# Fitting a nanobody to immunity protein 27

The site on immunity protein 27, from a polymorphic toxin system of Pseudomonadota, poses a mixed chemical problem. Its strands display aromatic and aliphatic side chains that favor burial, a helix presents an amide and a carboxylate that need polar partners, and a glycine-rich loop offers mostly backbone. A binder has to accommodate all of these at once.

Target sequence: MNRKPNIKEAVLIGNWIEKDGSVIQDSVCEQIQWLIDSYFKLIDVNGNNWSALYKNPDDGSYWELTYPKSHMHGGGPPTLQRISEDEAYNRYNVGSSQ

Starting nanobody: DVQLVESGGGLVNPGGSLRLSCAASGRSVAVRGMGWFRQAPGKEREFVVAIAPGGSTKDAVSLEGRFTISRDNAKNTVYLQINSLRPEDTAVYYCASLKLTVYLDDVDESDVDYWGQGTLVTVSS

All structures and binding effects here are computed rather than measured, and they may be mistaken. Residues are numbered sequentially along each chain, not by an antibody scheme.

In the starting model, the binder's CDR1 loop sets Val31 against the target's strands, while binder Arg27 and Arg32 form salt bridges with target Asp37. Binder Ile51 and Pro53 in CDR2, with framework Arg71, gather around target Trp50. CDR3 stretches from the target's helix to its glycine-rich loop.

Every edit is to the nanobody. Each variant is built on and compared with the current lead, initially the starting design, and its edits are kept only if it takes over that role.

## 1. L100Y/V102P

L100Y/V102P is predicted to impair binding severely. In the current lead, binder Leu100 in CDR3 nestles against target Ile32, Gln33, Ile36 and Pro78, while binder Val102 only grazes target Trp16 and Gly74. The variant has no reliable docked structure, so the larger ring and the stiffer backbone cannot be judged separately.

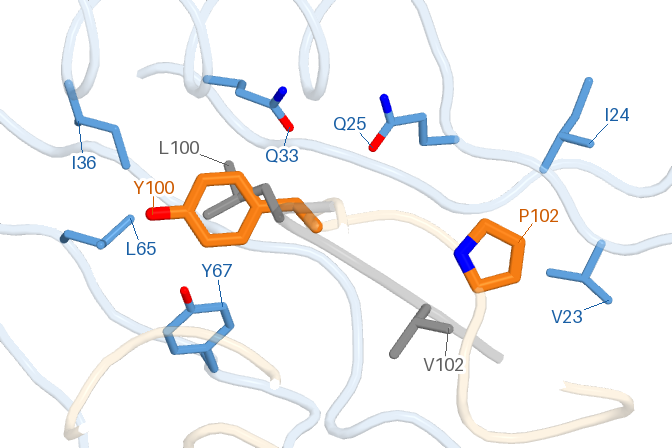
L100Y/V102P laid onto the earlier design's pose near target Val23, Gln33 and Tyr67, with old side chains gray, new ones orange and target residues blue. These views use one predicted model apiece and draw its polar contacts as dashes; the description keeps to bonds found in a majority of the models.

## 2. G55F/V102T

With G55F/V102T, the nanobody is predicted to bind far more weakly. Binder Gly55 in CDR2 and Val102 in CDR3 both touch the target only lightly, and the variant cannot be placed with confidence. Phenylalanine may crowd target Trp50, but the threonine could also contribute.

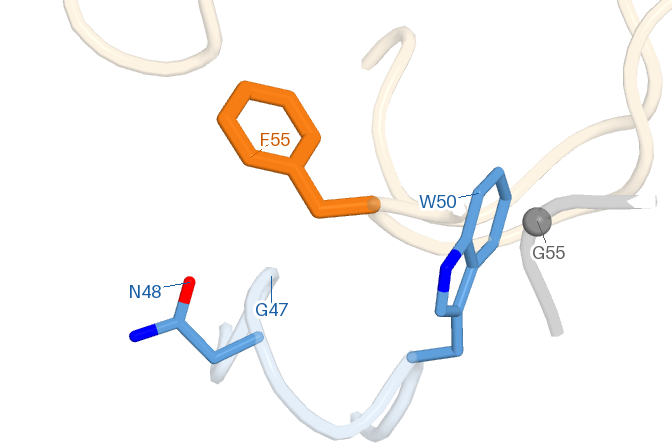
G55F laid onto the earlier design's pose, beside target Gly47, Asn48 and Trp50.

## 3. L100Y

L100Y alone is far inferior by the score. Binder Leu100 combines nonpolar packing with a backbone hydrogen bond to target Gln33, and tyrosine leaves no trustworthy pose. CDR3, as arranged in the starting design, seems unable to seat the ring. This edit would be enough to account for the loss in variant 1.

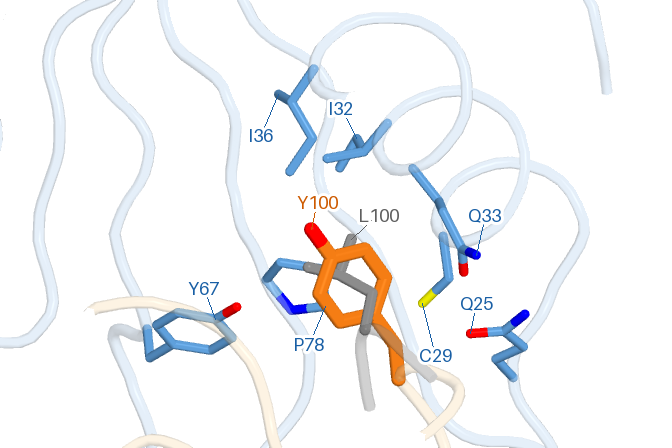
L100Y among target Ile32, Gln33, Ile36, Tyr67 and Pro78.

## 4. A30I/G54S

A large loss of binding is predicted for A30I/G54S. Binder Ala30 in CDR1 rests on target Val45, and binder Gly54 in CDR2 skims target Trp50 and Ser70. Both edits add bulk where space may be short, but the new pose is too uncertain to show which matters.

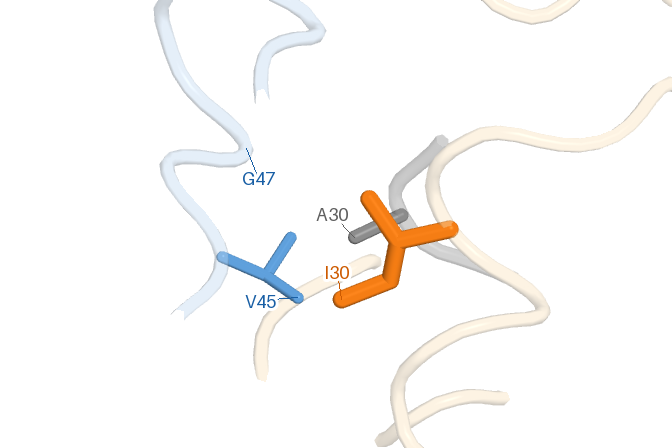
A30I next to target Val45 and Gly47.

## 5. G54S/D113N

G54S/D113N is predicted to bind more weakly. Binder Asp113 in CDR3 hydrogen-bonds to target Gln33 but lies close to the like-charged target Asp37. Asparagine should relieve that repulsion, yet no dependable pose emerges. Sharing G54S with variant 4 makes the serine a suspect, without isolating it.

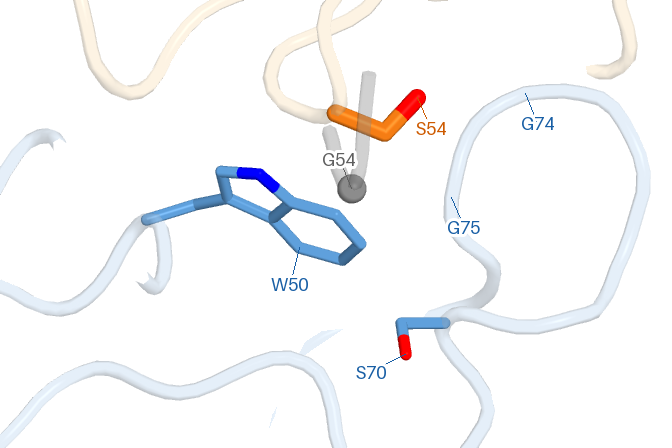
G54S near target Trp50, Ser70, Gly74 and Gly75.

## 6. K58Y/V102P

K58Y/V102P is predicted to improve binding. Binder Lys58 in CDR2 has no lasting target contact, whereas tyrosine lies against target His73 and Gly74 and hydrogen-bonds to the Gly74 backbone. A flat ring with a hydroxyl plausibly suits such exposed main chain. Binder Pro102 just brushes target Trp16 and might help by stiffening CDR3.

Binder Thr101 loses its packing on target Trp16, and binder Asp113 its bond to target Gln33. Neither edit can take sole credit for the net gain, and both enter the current lead.

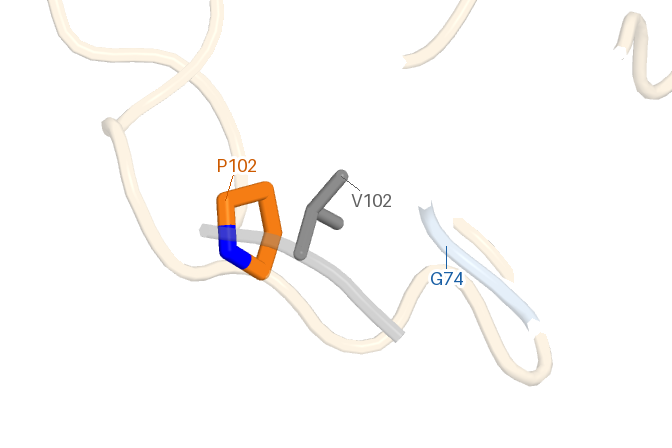
V102P with target Gly74.

## 7. L104F

The L104F variant is predicted to bind more tightly. Binder Leu104 in CDR3 makes a backbone hydrogen bond to target His73; phenylalanine instead packs on target Gly74 and pairs with it backbone to backbone. Glycine's lack of a side chain probably lets the ring come close.

The change reaches binder Leu100, which gains packing on target Trp16 and Cys29 and moves its backbone bond from target Gln33 to Gln25. CDR3 appears to settle differently, and this variant becomes the current lead.

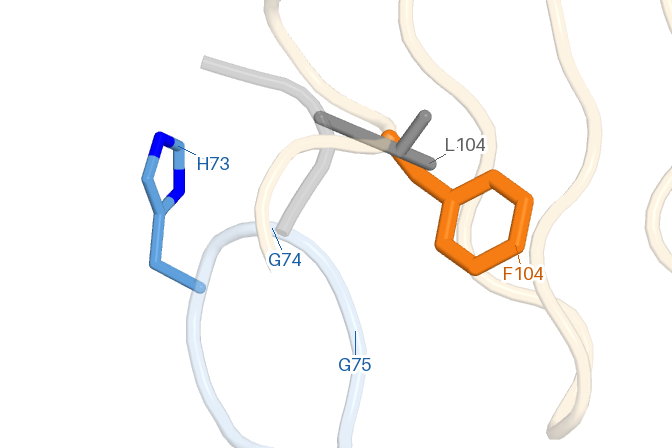
L104F beside target His73, Gly74 and Gly75.

## 8. P53G

P53G is far inferior by the score. Binder Pro53 in CDR2 packs against target Trp50 and Tyr67, and with glycine no convincing complex is found. The edit removes a ring that complements aromatic faces and also loosens the backbone, either of which could be costly.

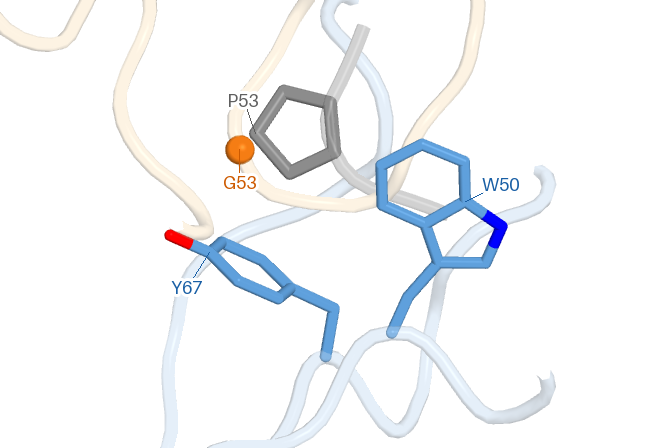
P53G beside target Trp50 and Tyr67.

## 9. A52M/Y103R

A52M/Y103R is predicted to impair binding greatly. Binder Met52 in CDR2 reaches target Gly74, improving on alanine's faint contacts. However, binder Tyr103 in CDR3 packs on target Val23 and hydrogen-bonds to its backbone, and arginine keeps no stable contact there. Binder Phe104 also loses its backbone pairing with target Gly74. A flexible cation seems a poor substitute for the ring, although both edits may contribute.

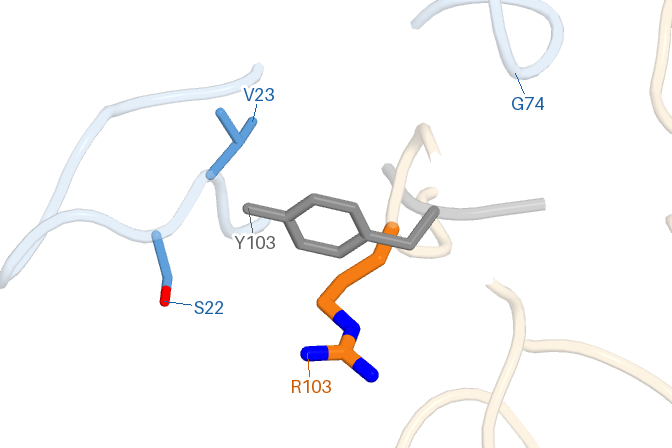
Y103R with target Ser22, Val23 and Gly74.

## 10. A52M/L100Y

A52M/L100Y leaves predicted binding about the same. Binder Tyr100 now finds a seat, keeping leucine's contacts with target Trp16, Gln33 and Pro78 and adding packing and a hydrogen bond to target Tyr67. Binder Met52 again meets target Gly74, while binder Tyr58 and Phe104 lose their hydrogen bonds to that residue.

Gains and losses may cancel, with methionine perhaps competing for the loop. That would also fit variant 9. The current lead is unchanged.

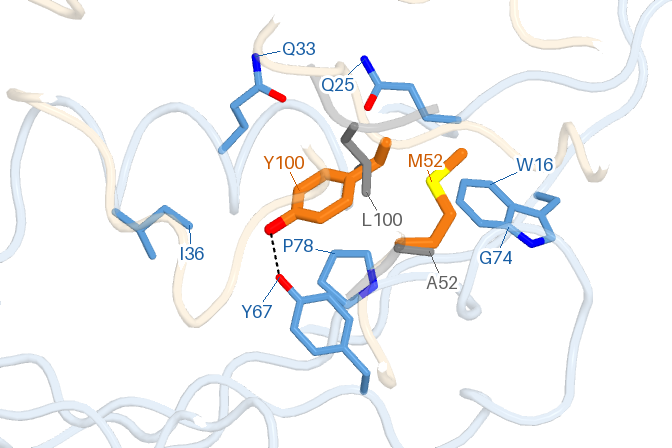
L100Y and A52M with target Trp16, Gln33, Tyr67, Gly74 and Pro78.

## 11. K99G/L100Y

K99G/L100Y is superior by the score. Binder Lys99 in CDR3 has no steady partner, and glycine only grazes target Gln33. Binder Tyr100 again packs among target Trp16, Gln33, Tyr67 and Pro78 and hydrogen-bonds to Tyr67, this time with the bonds to target Gly74 intact. Binder Arg32 and Asp113 gain hydrogen bonds to target Gln33, and Arg32 also leans on target Ile36.

Glycine may give the loop freedom to seat the ring, though its role is not isolated. Set beside variant 3, this suggests that tyrosine's value depends on its surroundings. Both edits join the current lead.

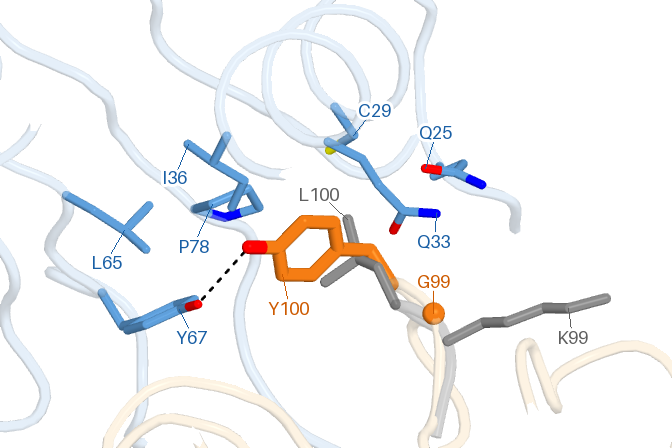
L100Y and K99G near target Gln33, Ile36, Tyr67 and Pro78.

## 12. Y100L/P102V

Restoring two starting residues with Y100L/P102V is predicted to weaken binding sharply. Binder Leu100 returns to target Ile32 and Ile36, giving up tyrosine's contacts with target Trp16 and Tyr67. Binder Pro102, which in the current lead packs on target Trp16, Val23 and Ile24, gives way to a valine that scarcely touches the surface. CDR1 also loses contacts with target Val45 and Leu65, suggesting that the loops support each other's placement.

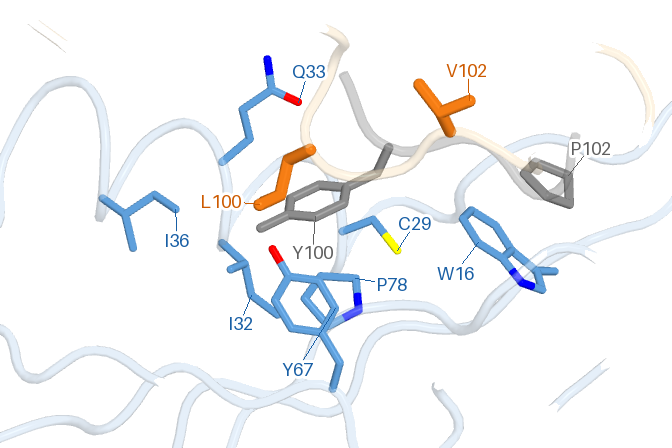
Y100L and P102V with target Trp16, Ile32, Ile36 and Tyr67.

## 13. A30P

A30P is predicted to bind much more weakly. Proline loses binder Ala30's contact with target Val45, and the salt bridge from binder Arg27 to target Asp37 disappears, as does binder Val31's packing on target Ser51. Proline restricts the backbone and lacks an amide hydrogen, so it may distort CDR1 as a whole.

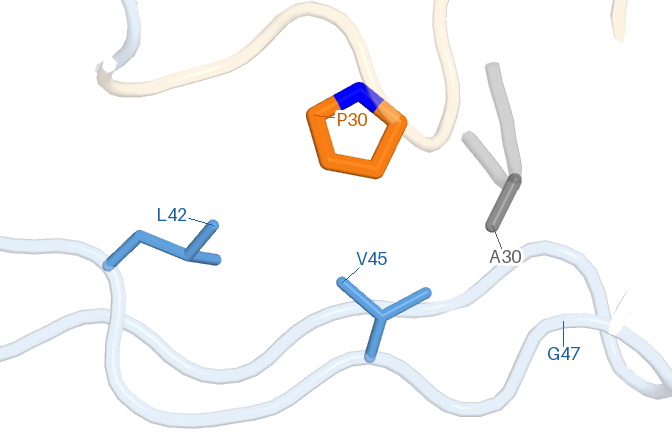
A30P near target Leu42, Val45 and Gly47.

## 14. P102Y/D105Y

By the score, P102Y/D105Y is far inferior. It replaces binder Pro102, fitted against target Trp16, Val23 and Ile24, and binder Asp105, which hydrogen-bonds to target His73 and touches Gly74. The added rings may overcrowd CDR3, but without a credible pose the cause stays open.

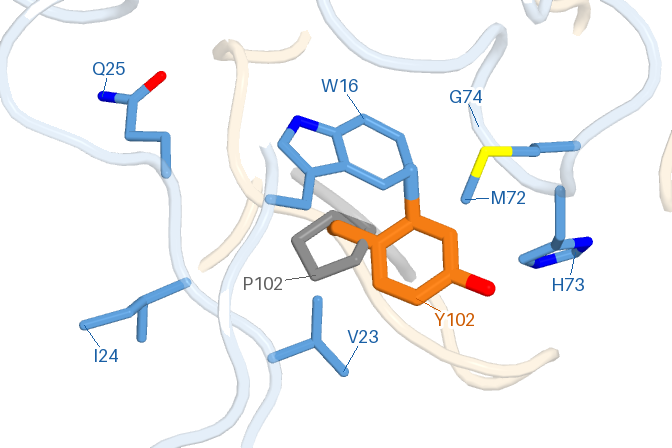
P102Y among target Trp16, Val23, Ile24 and His73.

## 15. S28L/I51M

S28L/I51M is predicted to impair binding substantially. The edited sites explain little: binder residue 28 in CDR1 trades a glancing contact with target Val45 for one with Asp37, and binder Met51 packs on target Trp50 as isoleucine does. The loss may come from nearby, where binder Arg27 abandons target Asp37 for Leu42 and Val45, and binder Val31 slips off target Trp50 and Ser51.

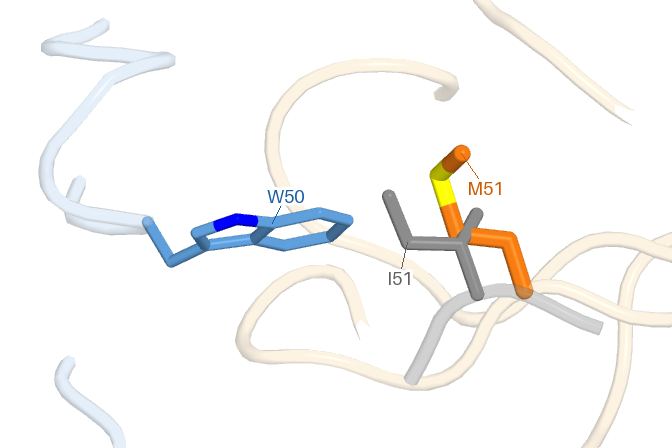
I51M against target Trp50.

## 16. R32V/P102G

Weaker binding is predicted for R32V/P102G. Valine cannot reproduce binder Arg32's salt bridge to target Asp37, hydrogen bond to Gln33 or packing on Ile36. Binder Gly102 reduces proline's snug fit to faint contacts, and binder Tyr100 parts from target Trp16 and Tyr67. Both edits remove interactions, so their shares are unknown.

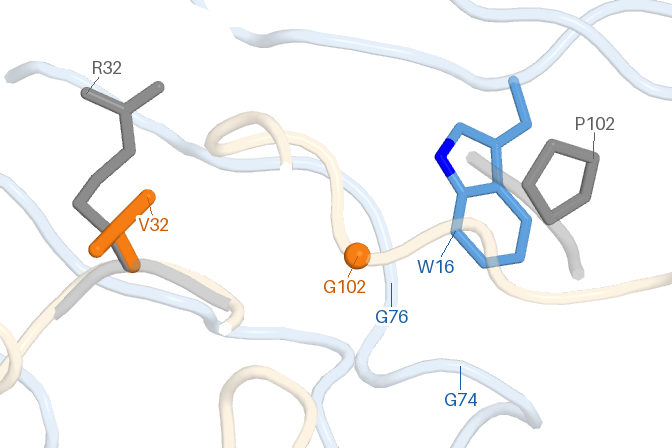
P102G and R32V with target Trp16, Gly74 and Gly76, the old binder laid onto the new pose.

## 17. V31L/Y58W

V31L/Y58W is predicted to bind far more weakly. Binder Val31 fits among target Trp50, Ser51, Ala52 and Leu65, with a backbone hydrogen bond to Tyr67, and leucine may be too long for that niche. Tryptophan enlarges binder Tyr58 and removes its hydroxyl, the likely partner of the target Gly74 backbone. No reliable pose is available to distinguish these explanations.

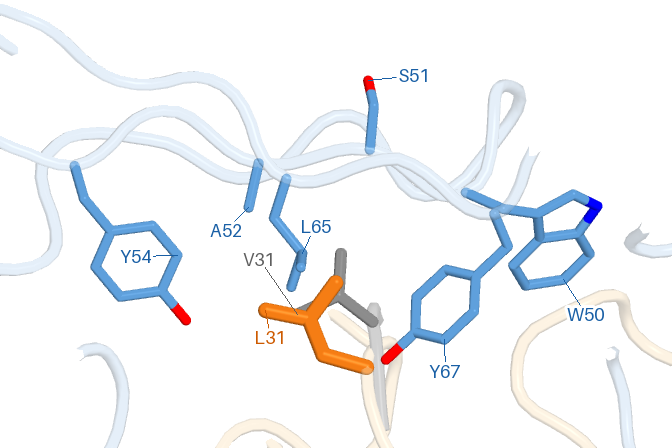
V31L among target Trp50, Ser51, Ala52, Leu65 and Tyr67.

## 18. G54Y

G54Y brings a large predicted drop in binding. Binder Gly54 lightly touches target Trp50, Tyr67 and Ser70, and the tyrosine variant cannot be docked with confidence. Together with the serine variants, this suggests that the position lacks room for a side chain or needs a backbone shape that favors glycine.

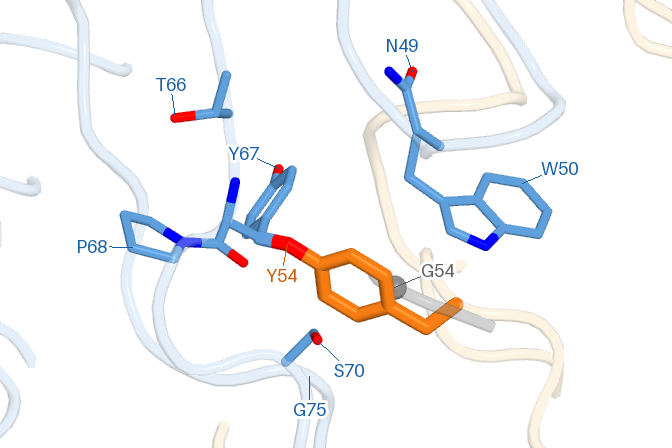
G54Y near target Trp50, Tyr67, Ser70 and Gly75.

## 19. R32D

R32D is far inferior by the score. Aspartate loses binder Arg32's hold on target Gln33, Ile36 and Asp37 and merely brushes target Trp50. Binder Tyr100 and Phe104 also lose their hydrogen bonds to target Tyr67 and Gly74, respectively. Like valine, aspartate lacks arginine's reach and positive charge, and repulsion from target Asp37 may add to the cost.

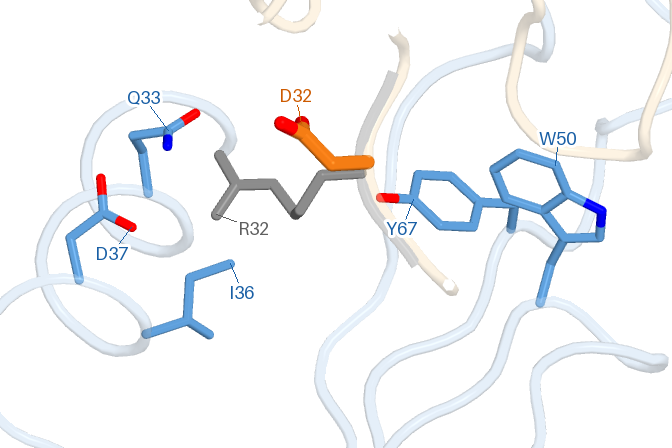
R32D with target Gln33, Ile36, Asp37 and Trp50.

## What this target wants

The best design overall is variant 11, carrying K58Y/K99G/L100Y/V102P/L104F. It is predicted to bind far more tightly than the start, with a confidently modelled interface.

Final nanobody: DVQLVESGGGLVNPGGSLRLSCAASGRSVAVRGMGWFRQAPGKEREFVVAIAPGGSTYDAVSLEGRFTISRDNAKNTVYLQINSLRPEDTAVYYCASLGYTPYFDDVDESDVDYWGQGTLVTVSS

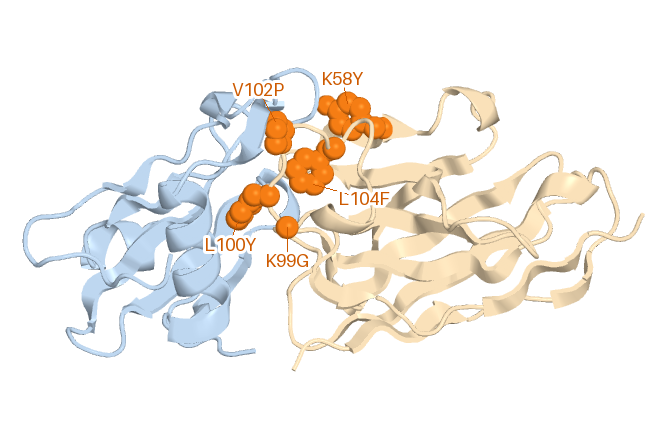
The final complex, with the target pale blue, the binder pale orange and the side chains that differ from the start as orange spheres.

At the target's helix, the predictions favor long, positive side chains, with binder Arg27 and Arg32 facing target Asp37. On the strands around target Val45 and Trp50, they favor compact nonpolar residues: binder Ala30, Val31, Ile51 and Pro53, supported by framework Arg71.

Along the target's glycine-rich loop, they favor aromatic rings and hydrogen bonds, supplied by binder Tyr58, Phe104 and Asp105. Binder Pro102 and Tyr103 cover the strand bearing target Val23. Binder Tyr100 links target Trp16 and Tyr67, but is favored only in the remodelled design, with Gly99 beside it.

The predictions argue against a negative charge at binder position 32, proline at 30, glycine at 53 and added bulk at 54. With less certainty, because those edits come in pairs, they discourage enlarging binder residues 31 and 55 or replacing Tyr103. They also favor judging an edit across the whole interface, since a new contact in one loop can come with losses in another.